# Side-chain swaps in a minibinder against a PIN domain protein

The target is a PIN domain-containing protein from Brevundimonas, and the sequence used here may cover just one domain. The binder is a helical minibinder of 64 residues.

Target sequence: MIHLDTQVVAWLYLRKTKNLSDVAKRLLRRSGAPVISPLVVVELEILTELGRINPPSVPDMIAALEDQIGLVQSDASMSAVAQAACRFGWTRDPFDRLIVANAMADGARLITADQMILRHFDQAVW

Starting binder: QNDDEEINERNLEILKENGIEVDKKGEEVTADELAEIFEKLKDKYPAADFMKMVLAIEDYRAKQ

Modelled complex:
């Protein structure tokens, strides 16, 4: 099972596959449906509000990714994700913390270019 | 390495067998190209396979 962080989702939506590492491409080439935390959806809404991305709407963006790359959202319970988020303290960024915790709750690897996550989360890959 | 090349070659063959022509022009897969993959293959392949086809096209275009 492979999770994606918000930045990777945005790159895939924009078809910016050249921004992906060789490792990320290799994993996507060999994996089934990529998974996101519902917190990635919240972060995408914020990025849209800030004008960093310009989809018709975030629901439309997610539907397009479901159709085009088989994207699915994690069904881990909110309490399981919150409990996992309480087991580490190397980040105080709430999106990073909850996205990592959701990957932990699913027992998944996380594709991310974020250097803080890569240093501290053993299942982070880039 | 060889496995990556074999996966990419298989995906390019699937595209050809389904009437999707891939040339060496451009670098990134366009929205029109992805729409063609989706329309022709959505009833034959899971959507996660379309990303693999996109990566195969990218690899094909990157090779000189």
């Amino acid at each position: 099972m492979i999770h994606l962080d918000t930045q990777v989702v945005a790159w895939l939506y924009l078809r910016k596959t050249k921004n992906l590492s060789d490792v990320a491409k290799r994993l996507l080439r060999r994996s089934g449906a990529p998974v996101i935390s519902p917190l990635v959806v919240v972060e995408l809404e914020i990025l849209t509000e800030l004008g960093r991305i310009n989809p018709p709407s975030v629901p439309d963006m997610i539907a397009a990714l479901e159709d085009q790359i088989g994207l699915v959202q994690s069904d881990a319970s909110m309490s399981a994700v919150a409990q996992a988020a309480c087991r580490f303290g190397w980040t105080r960024d709430p999106f990073d913390r909850l996205i990592v915790a959701n990957a932990m709750a699913d027992g998944a690897r996380l594709i991310t270019a974020d250097q803080m996550i890569l240093r501290h989360f053993d299942q982070a890959v880039w | 390495q060889n496995d990556d090349e074999e996966i990419n070659e298989r995906n390019l063959e699937i595209l050809k067998e389904n009437g999707i022509e891939v040339d060496k022009k451009g670098e990134e897969v366009t929205a029109d190209e992805l729409a063609e993959i989706f329309e022709k293959l959505k009833d034959k392949y899971p959507a996660a396979d379309f990303m693999k086809m996109v990566l195969a096209i990218e690899d094909y275009r990157a090779k000189q």

The site on the target is mostly helical. It includes a positively charged stretch (Lys18, Lys25, Arg26, Arg29 and Arg30), the nonpolar Leu12, Leu28 and Ile69, and the polar pair Asp67 and Gln68.

All structures and outcomes here come from computation, not from experiment. Each step makes one swap in the best binder so far, called the reference, and is compared with it.

## 1. Glu27Trp

The binder's Glu27 sits in a loop, where it rests against the target's Lys18 and forms a salt bridge with it. What is Glu27Trp likely to do to binding?

It is predicted to diminish it, so the reference stays. Tryptophan only grazes Lys18, although the binder's Glu28 now lies against that lysine. Losing the charge pair probably explains the drop.

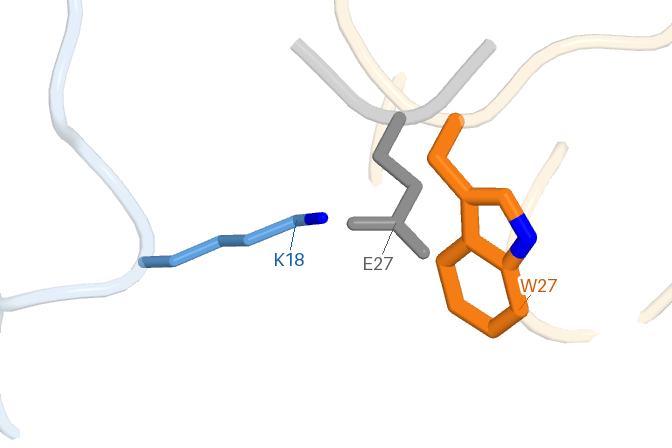
Glu27Trp beside the target's Lys18, with the old side chain in gray, the new one in orange and target residues in blue. Dashes in these pictures mark polar contacts in a single prediction; some don't hold up in repeat predictions, and the text doesn't count them.

## 2. Ile7Glu

Ile7, in the binder's first helix, lies against the target's Arg29 and Arg30. How would Ile7Glu change the interaction?

It would greatly weaken the modelled interaction, and Ile7 stays. The variant cannot be placed reliably on the target, so its contacts are unknown. Arginine has a hydrocarbon stem beneath its charged tip, and covering those stems may matter more here than offering an opposite charge.

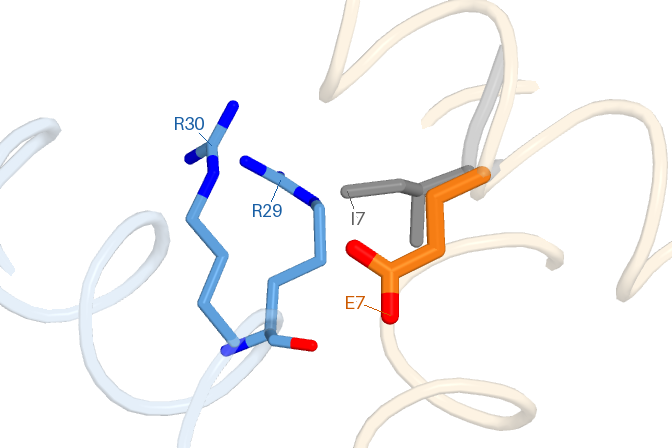
Ile7Glu near the target's Arg29 and Arg30, with the variant laid onto the earlier design's pose.

## 3. Phe38Arg

Phe38, in the binder's second helix, touches the target's Asp67. Can I order Phe38Arg without worrying about losing binding?

Yes, as far as predictions go: binding should improve. Arginine keeps the contact with Asp67 and adds a salt bridge, probably making it a better partner for a carboxylate than an uncharged ring is. This variant becomes the reference.

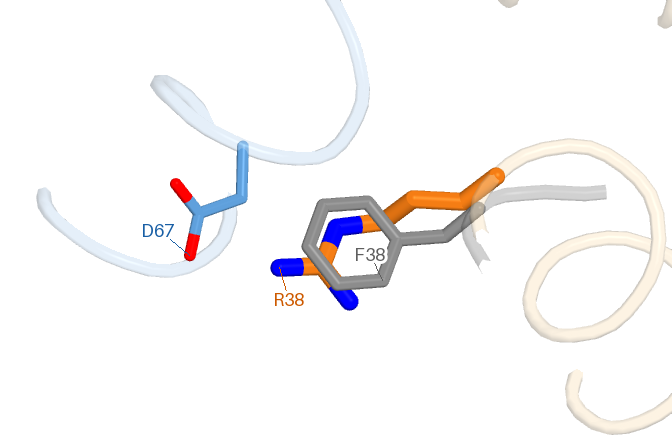
Phe38Arg beside the target's Asp67.

## 4. Phe50Leu

Phe50, in the binder's third helix, rests on the target's Gln68. What happens to binding when the binder carries Phe50Leu?

Predicted binding deteriorates sharply, and the swap is dropped. No trustworthy arrangement of the complex emerges. Leucine is also nonpolar, so a reasonable guess is that the size or flat face of the ring matters, either against Gln68 or within the binder's own fold.

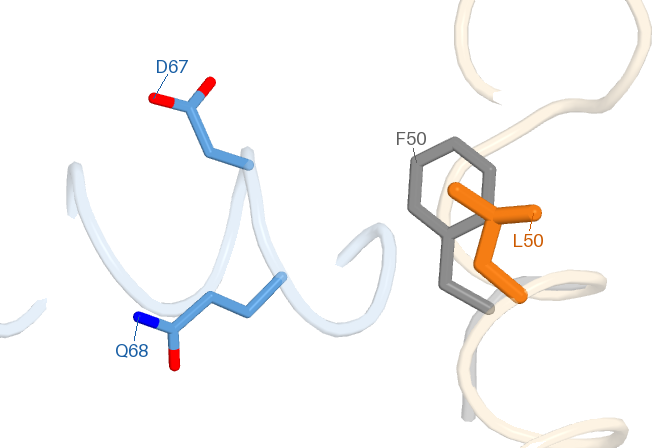
Phe50Leu with the target's Asp67 and Gln68.

## 5. Asn8Gln

Asn8, in the binder's first helix, makes a hydrogen bond to the target's Arg29. What is Asn8Gln likely to do to binding?

It is expected to diminish it greatly, so Asn8 stays. Glutamine touches Arg29 without the hydrogen bond, and the binder's Glu27 loses its salt bridge to the target's Lys18. The extra methylene probably carries the amide past the spot where it can bond.

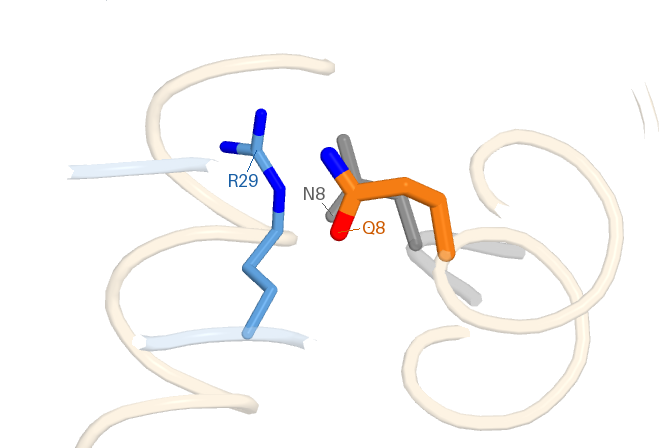
Asn8Gln beside the target's Arg29.

## 6. Leu34Tyr

Leu34, in the binder's second helix, sits against the target's Gln68. How would Leu34Tyr change the interaction?

It would weaken the computed interaction, leaving the reference unchanged. Tyrosine leans on the target's Arg15 instead of Gln68. The longer, rigid side chain may not fit where leucine does, and its new contact apparently fails to repay the loss.

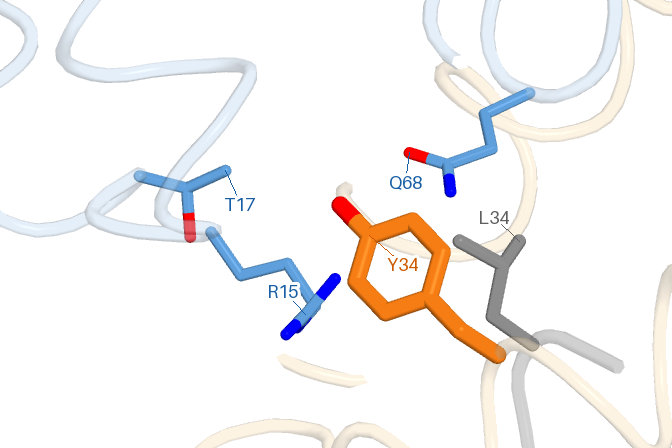
Leu34Tyr with the target's Arg15, Thr17 and Gln68.

## 7. Met51Leu

Met51, in the binder's third helix, nestles against the target's Leu12 and Ile69. Can I order Met51Leu and expect to keep binding?

Yes, binding is predicted to improve. Leucine touches the target's Leu28 and Ile69. Its compact, branched shape may suit this nonpolar patch better, and it has less flexibility to give up than methionine. Leu51 joins Arg38 in the reference.

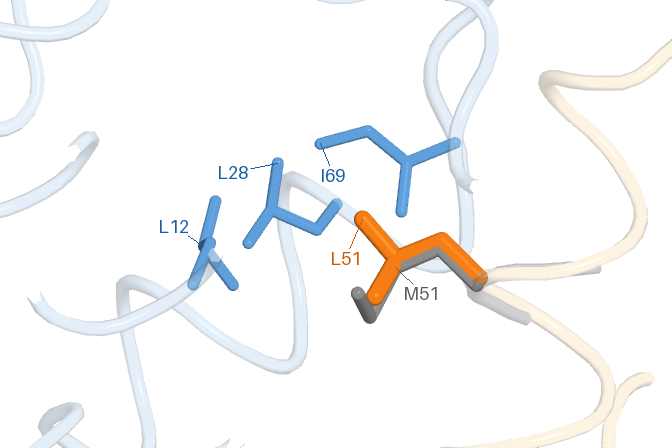
Met51Leu among the target's Leu12, Leu28 and Ile69.

## 8. Asn8Asp

The binder's Asn8 still hydrogen-bonds to the target's Arg29. What happens to binding when the binder carries Asn8Asp?

Predicted binding stays about level, and the reference keeps asparagine. Aspartate lies against Arg29 and forms a salt bridge, while the binder's Arg38 loses a hydrogen bond to the backbone of the target's Asp67. These changes may offset each other. Taken with the glutamine result, this suggests that length matters more than charge here.

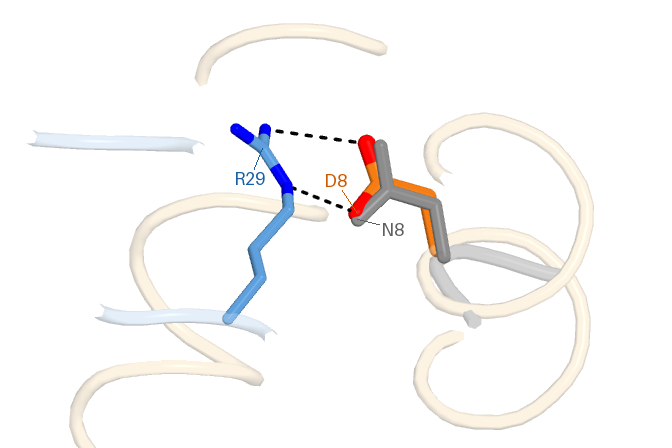
Asn8Asp beside the target's Arg29.

## 9. Asn2Glu

Asn2, in the loop at the binder's amino terminus, has no lasting contact with the target. What is Asn2Glu likely to do to binding?

It is predicted to enhance it, and Glu2 enters the reference. Glu2 makes a backbone hydrogen bond to the target's Arg30, which the binder's Ile7 also settles against. The binder's Asp4 gains packing and a salt bridge with the target's Arg29. Meanwhile, the binder's Arg38 loses its hydrogen bond to the target's Asp67 backbone, and the binder's Ala48 eases off the target's Ala33. Added negative charge may help seat the first helix against the arginines, though Glu2 itself shows no salt bridge.

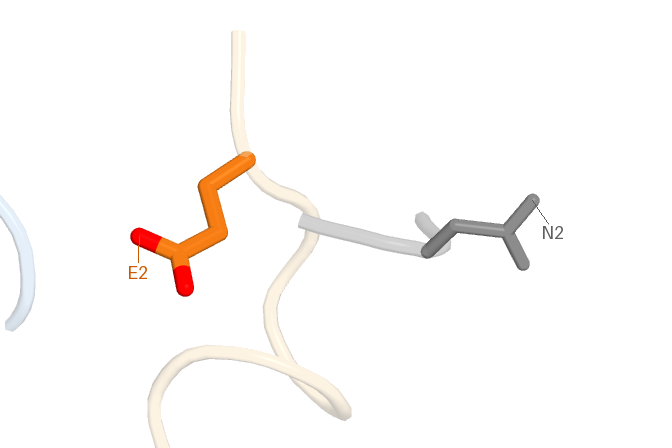
Asn2Glu, with the old binder laid onto the new pose and no target residue close enough to draw.

## 10. Ile7Arg

The binder's Ile7 covers the target's Arg29 and Arg30 in the updated reference. How would Ile7Arg change the interaction?

It would weaken the predicted interaction severely, so the swap is set aside. The new arginine touches Arg30 but brings two positive charges close together. The binder's Glu2 loses its bond to Arg30, and its Asp4 loses both packing and salt bridge with Arg29. Repulsion probably unsettles this end of the helix.

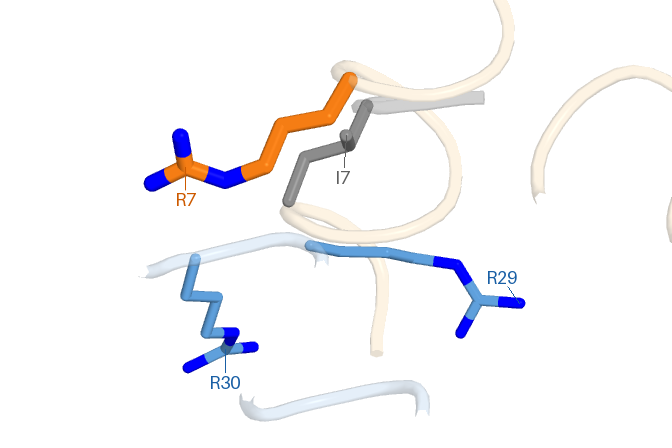
Ile7Arg beside the target's Arg29 and Arg30.

## 11. Ala48Met

Ala48, in the binder's third helix, just brushes the target's Gly32, Ala33, Ile69 and Gly70. Can I order Ala48Met without worrying about losing binding?

No, binding is expected to drop, and Ala48 stays. Methionine presses on Gly32 and Ala33, and the binder's Arg38 gains contact with the target's Gln68. However, the target's Arg29 loses packing from the binder's Asp4 and a salt bridge from the binder's Asp59. The added bulk may shift the binder enough to disturb them.

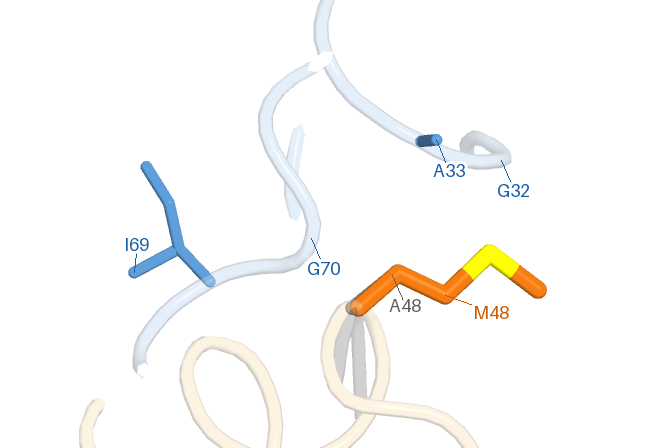
Ala48Met with the target's Gly32, Ala33, Ile69 and Gly70.

## 12. Glu58Asp

Glu58, in the binder's third helix, hydrogen-bonds to the target's Thr17. What happens to binding when the binder carries Glu58Asp?

Modelled binding holds roughly steady, and the reference keeps Glu58. The shorter acid still bonds to Thr17, which may be why it is tolerated. The target's Arg15 gains a backbone hydrogen bond with the binder's Val29 and contact with the binder's Leu34, while the binder's Asp59 pairs with the target's Lys25. The contacts do not explain why these additions bring no gain.

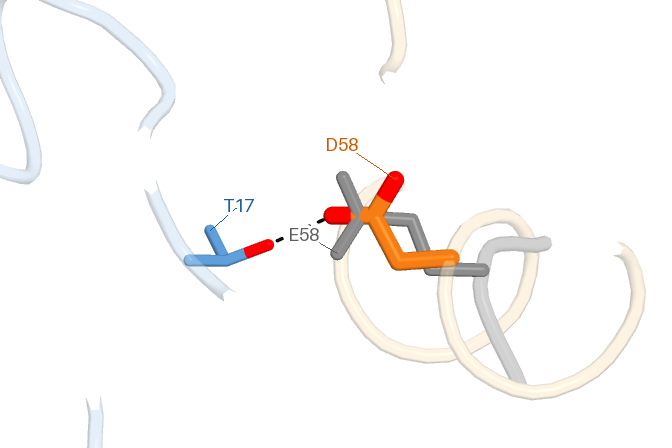
Glu58Asp beside the target's Thr17.

## 13. Ile7Glu

The binder's Ile7 lies on the target's Arg29 and Arg30, as in step 2, but the reference now carries Glu2, Arg38 and Leu51. What is Ile7Glu likely to do to binding in this setting?

It again greatly diminishes predicted binding, so Ile7 stays. Glutamate only skims Arg29, and the binder loses the Glu2 bond to Arg30 and the Asp4 contacts with Arg29. The binder's Ala48 and Leu55 gain contact with the target's Ala33 and Arg29, respectively. With both charges faring badly, position 7 seems to need nonpolar packing.

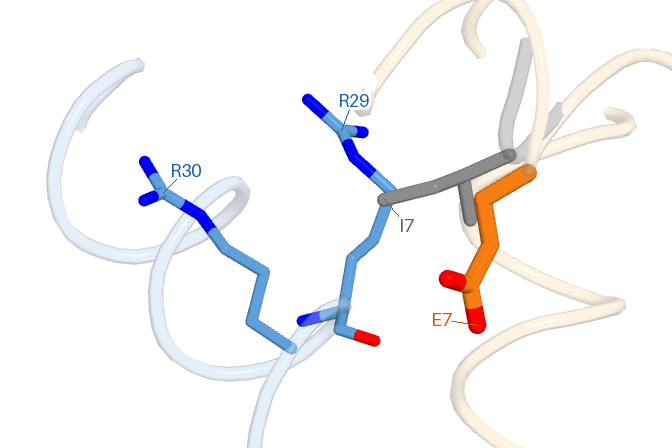
Ile7Glu with the target's Arg29 and Arg30.

## 14. Asn8Trp

The binder's Asn8 holds its hydrogen bond to the target's Arg29. How would Asn8Trp change the interaction?

It would make the computed interaction far weaker, and the reference stands. The binder's placement is too uncertain to read contacts from. A bulky indole probably cannot replace a small polar group here, which fits the glutamine and aspartate results.

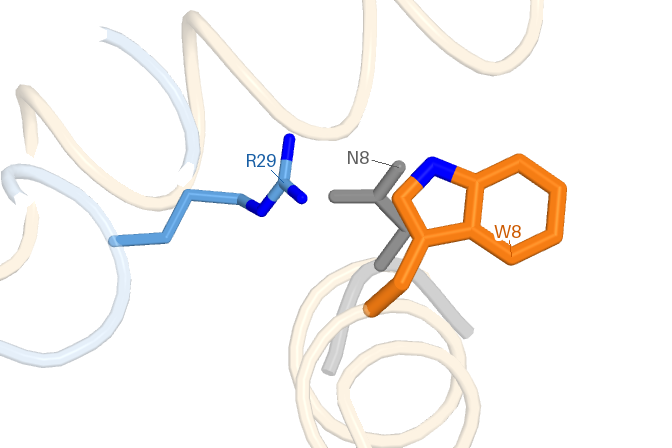
Asn8Trp near the target's Arg29.

## 15. Leu51Trp

In the current reference, the binder's Leu51 touches the target's Leu12, Leu28 and Ile69. Can I order Leu51Trp and expect to keep binding?

No, predicted binding falls steeply, so Leu51 stays. Tryptophan reaches the same target residues, but the binder's neighboring Phe50 comes off the target's Gln68. The large ring may wedge the surfaces apart, costing a contact that step 4 suggests is valuable.

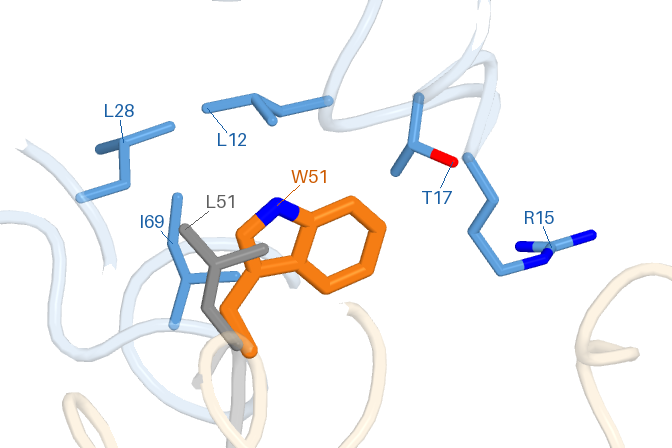
Leu51Trp with the target's Leu12, Arg15, Thr17, Leu28 and Ile69.

## 16. Leu55Val

Leu55, in the binder's third helix, rests against the target's Thr17 and Lys25. What happens to binding when the binder carries Leu55Val?

Binding is predicted to deteriorate greatly, and Leu55 stays. Valine keeps only the Lys25 contact. The binder's Asn8 gains packing with the target's Arg29, and the binder's Glu28 and Asp59 form salt bridges with the target's Lys16 and Lys25, respectively. Valine's shorter reach and lower preference for helices may outweigh these gains.

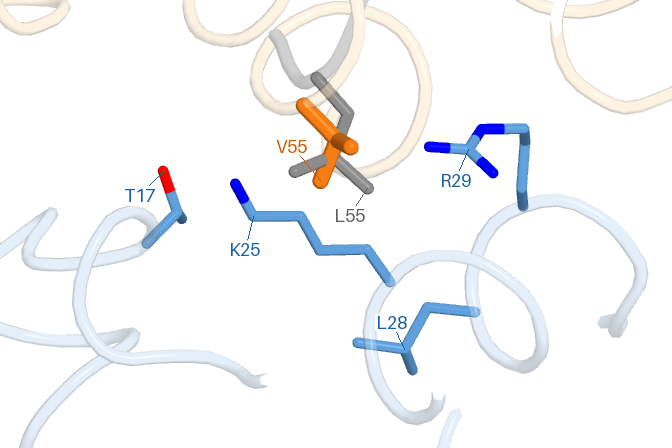
Leu55Val with the target's Thr17, Lys25, Leu28 and Arg29.

## The best design and what the target wants

The best design carries Asn2Glu, Phe38Arg and Met51Leu. Its predicted binding is far better than that of the starting binder, and its interface is modelled with confidence.

Final binder: QEDDEEINERNLEILKENGIEVDKKGEEVTADELAEIREKLKDKYPAADFLKMVLAIEDYRAKQ

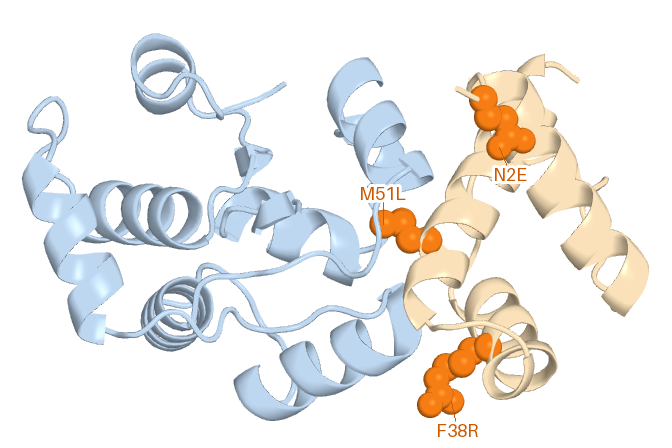
The whole final complex, with the target in pale blue, the binder in pale orange and the side chains that differ from the start as orange spheres.

Near the target's Arg26, Arg29 and Arg30, the predictions favor a binder that combines acids, Glu2 and Asp4, with a nonpolar Ile7 and a short polar residue, asparagine or aspartate, at position 8. Facing the target's Asp67 and Gln68, they favor arginine at binder position 38, leucine at 34 and phenylalanine at 50.

Along the binder's third helix, they favor a small residue at 48, leucine at 51 for the nonpolar patch, leucine at 55, and either acid at 58. The binder's Glu28, Lys52 and Asp59 also contact the target but, like Asp4, are never varied, so their importance is untested.

The predictions argue against either charge at binder position 7, longer side chains at 8, smaller ones at 50 and 55, and added bulk at 27, 34, 48 and 51. Overall, they favor complementary charges arranged around closely fitted nonpolar side chains.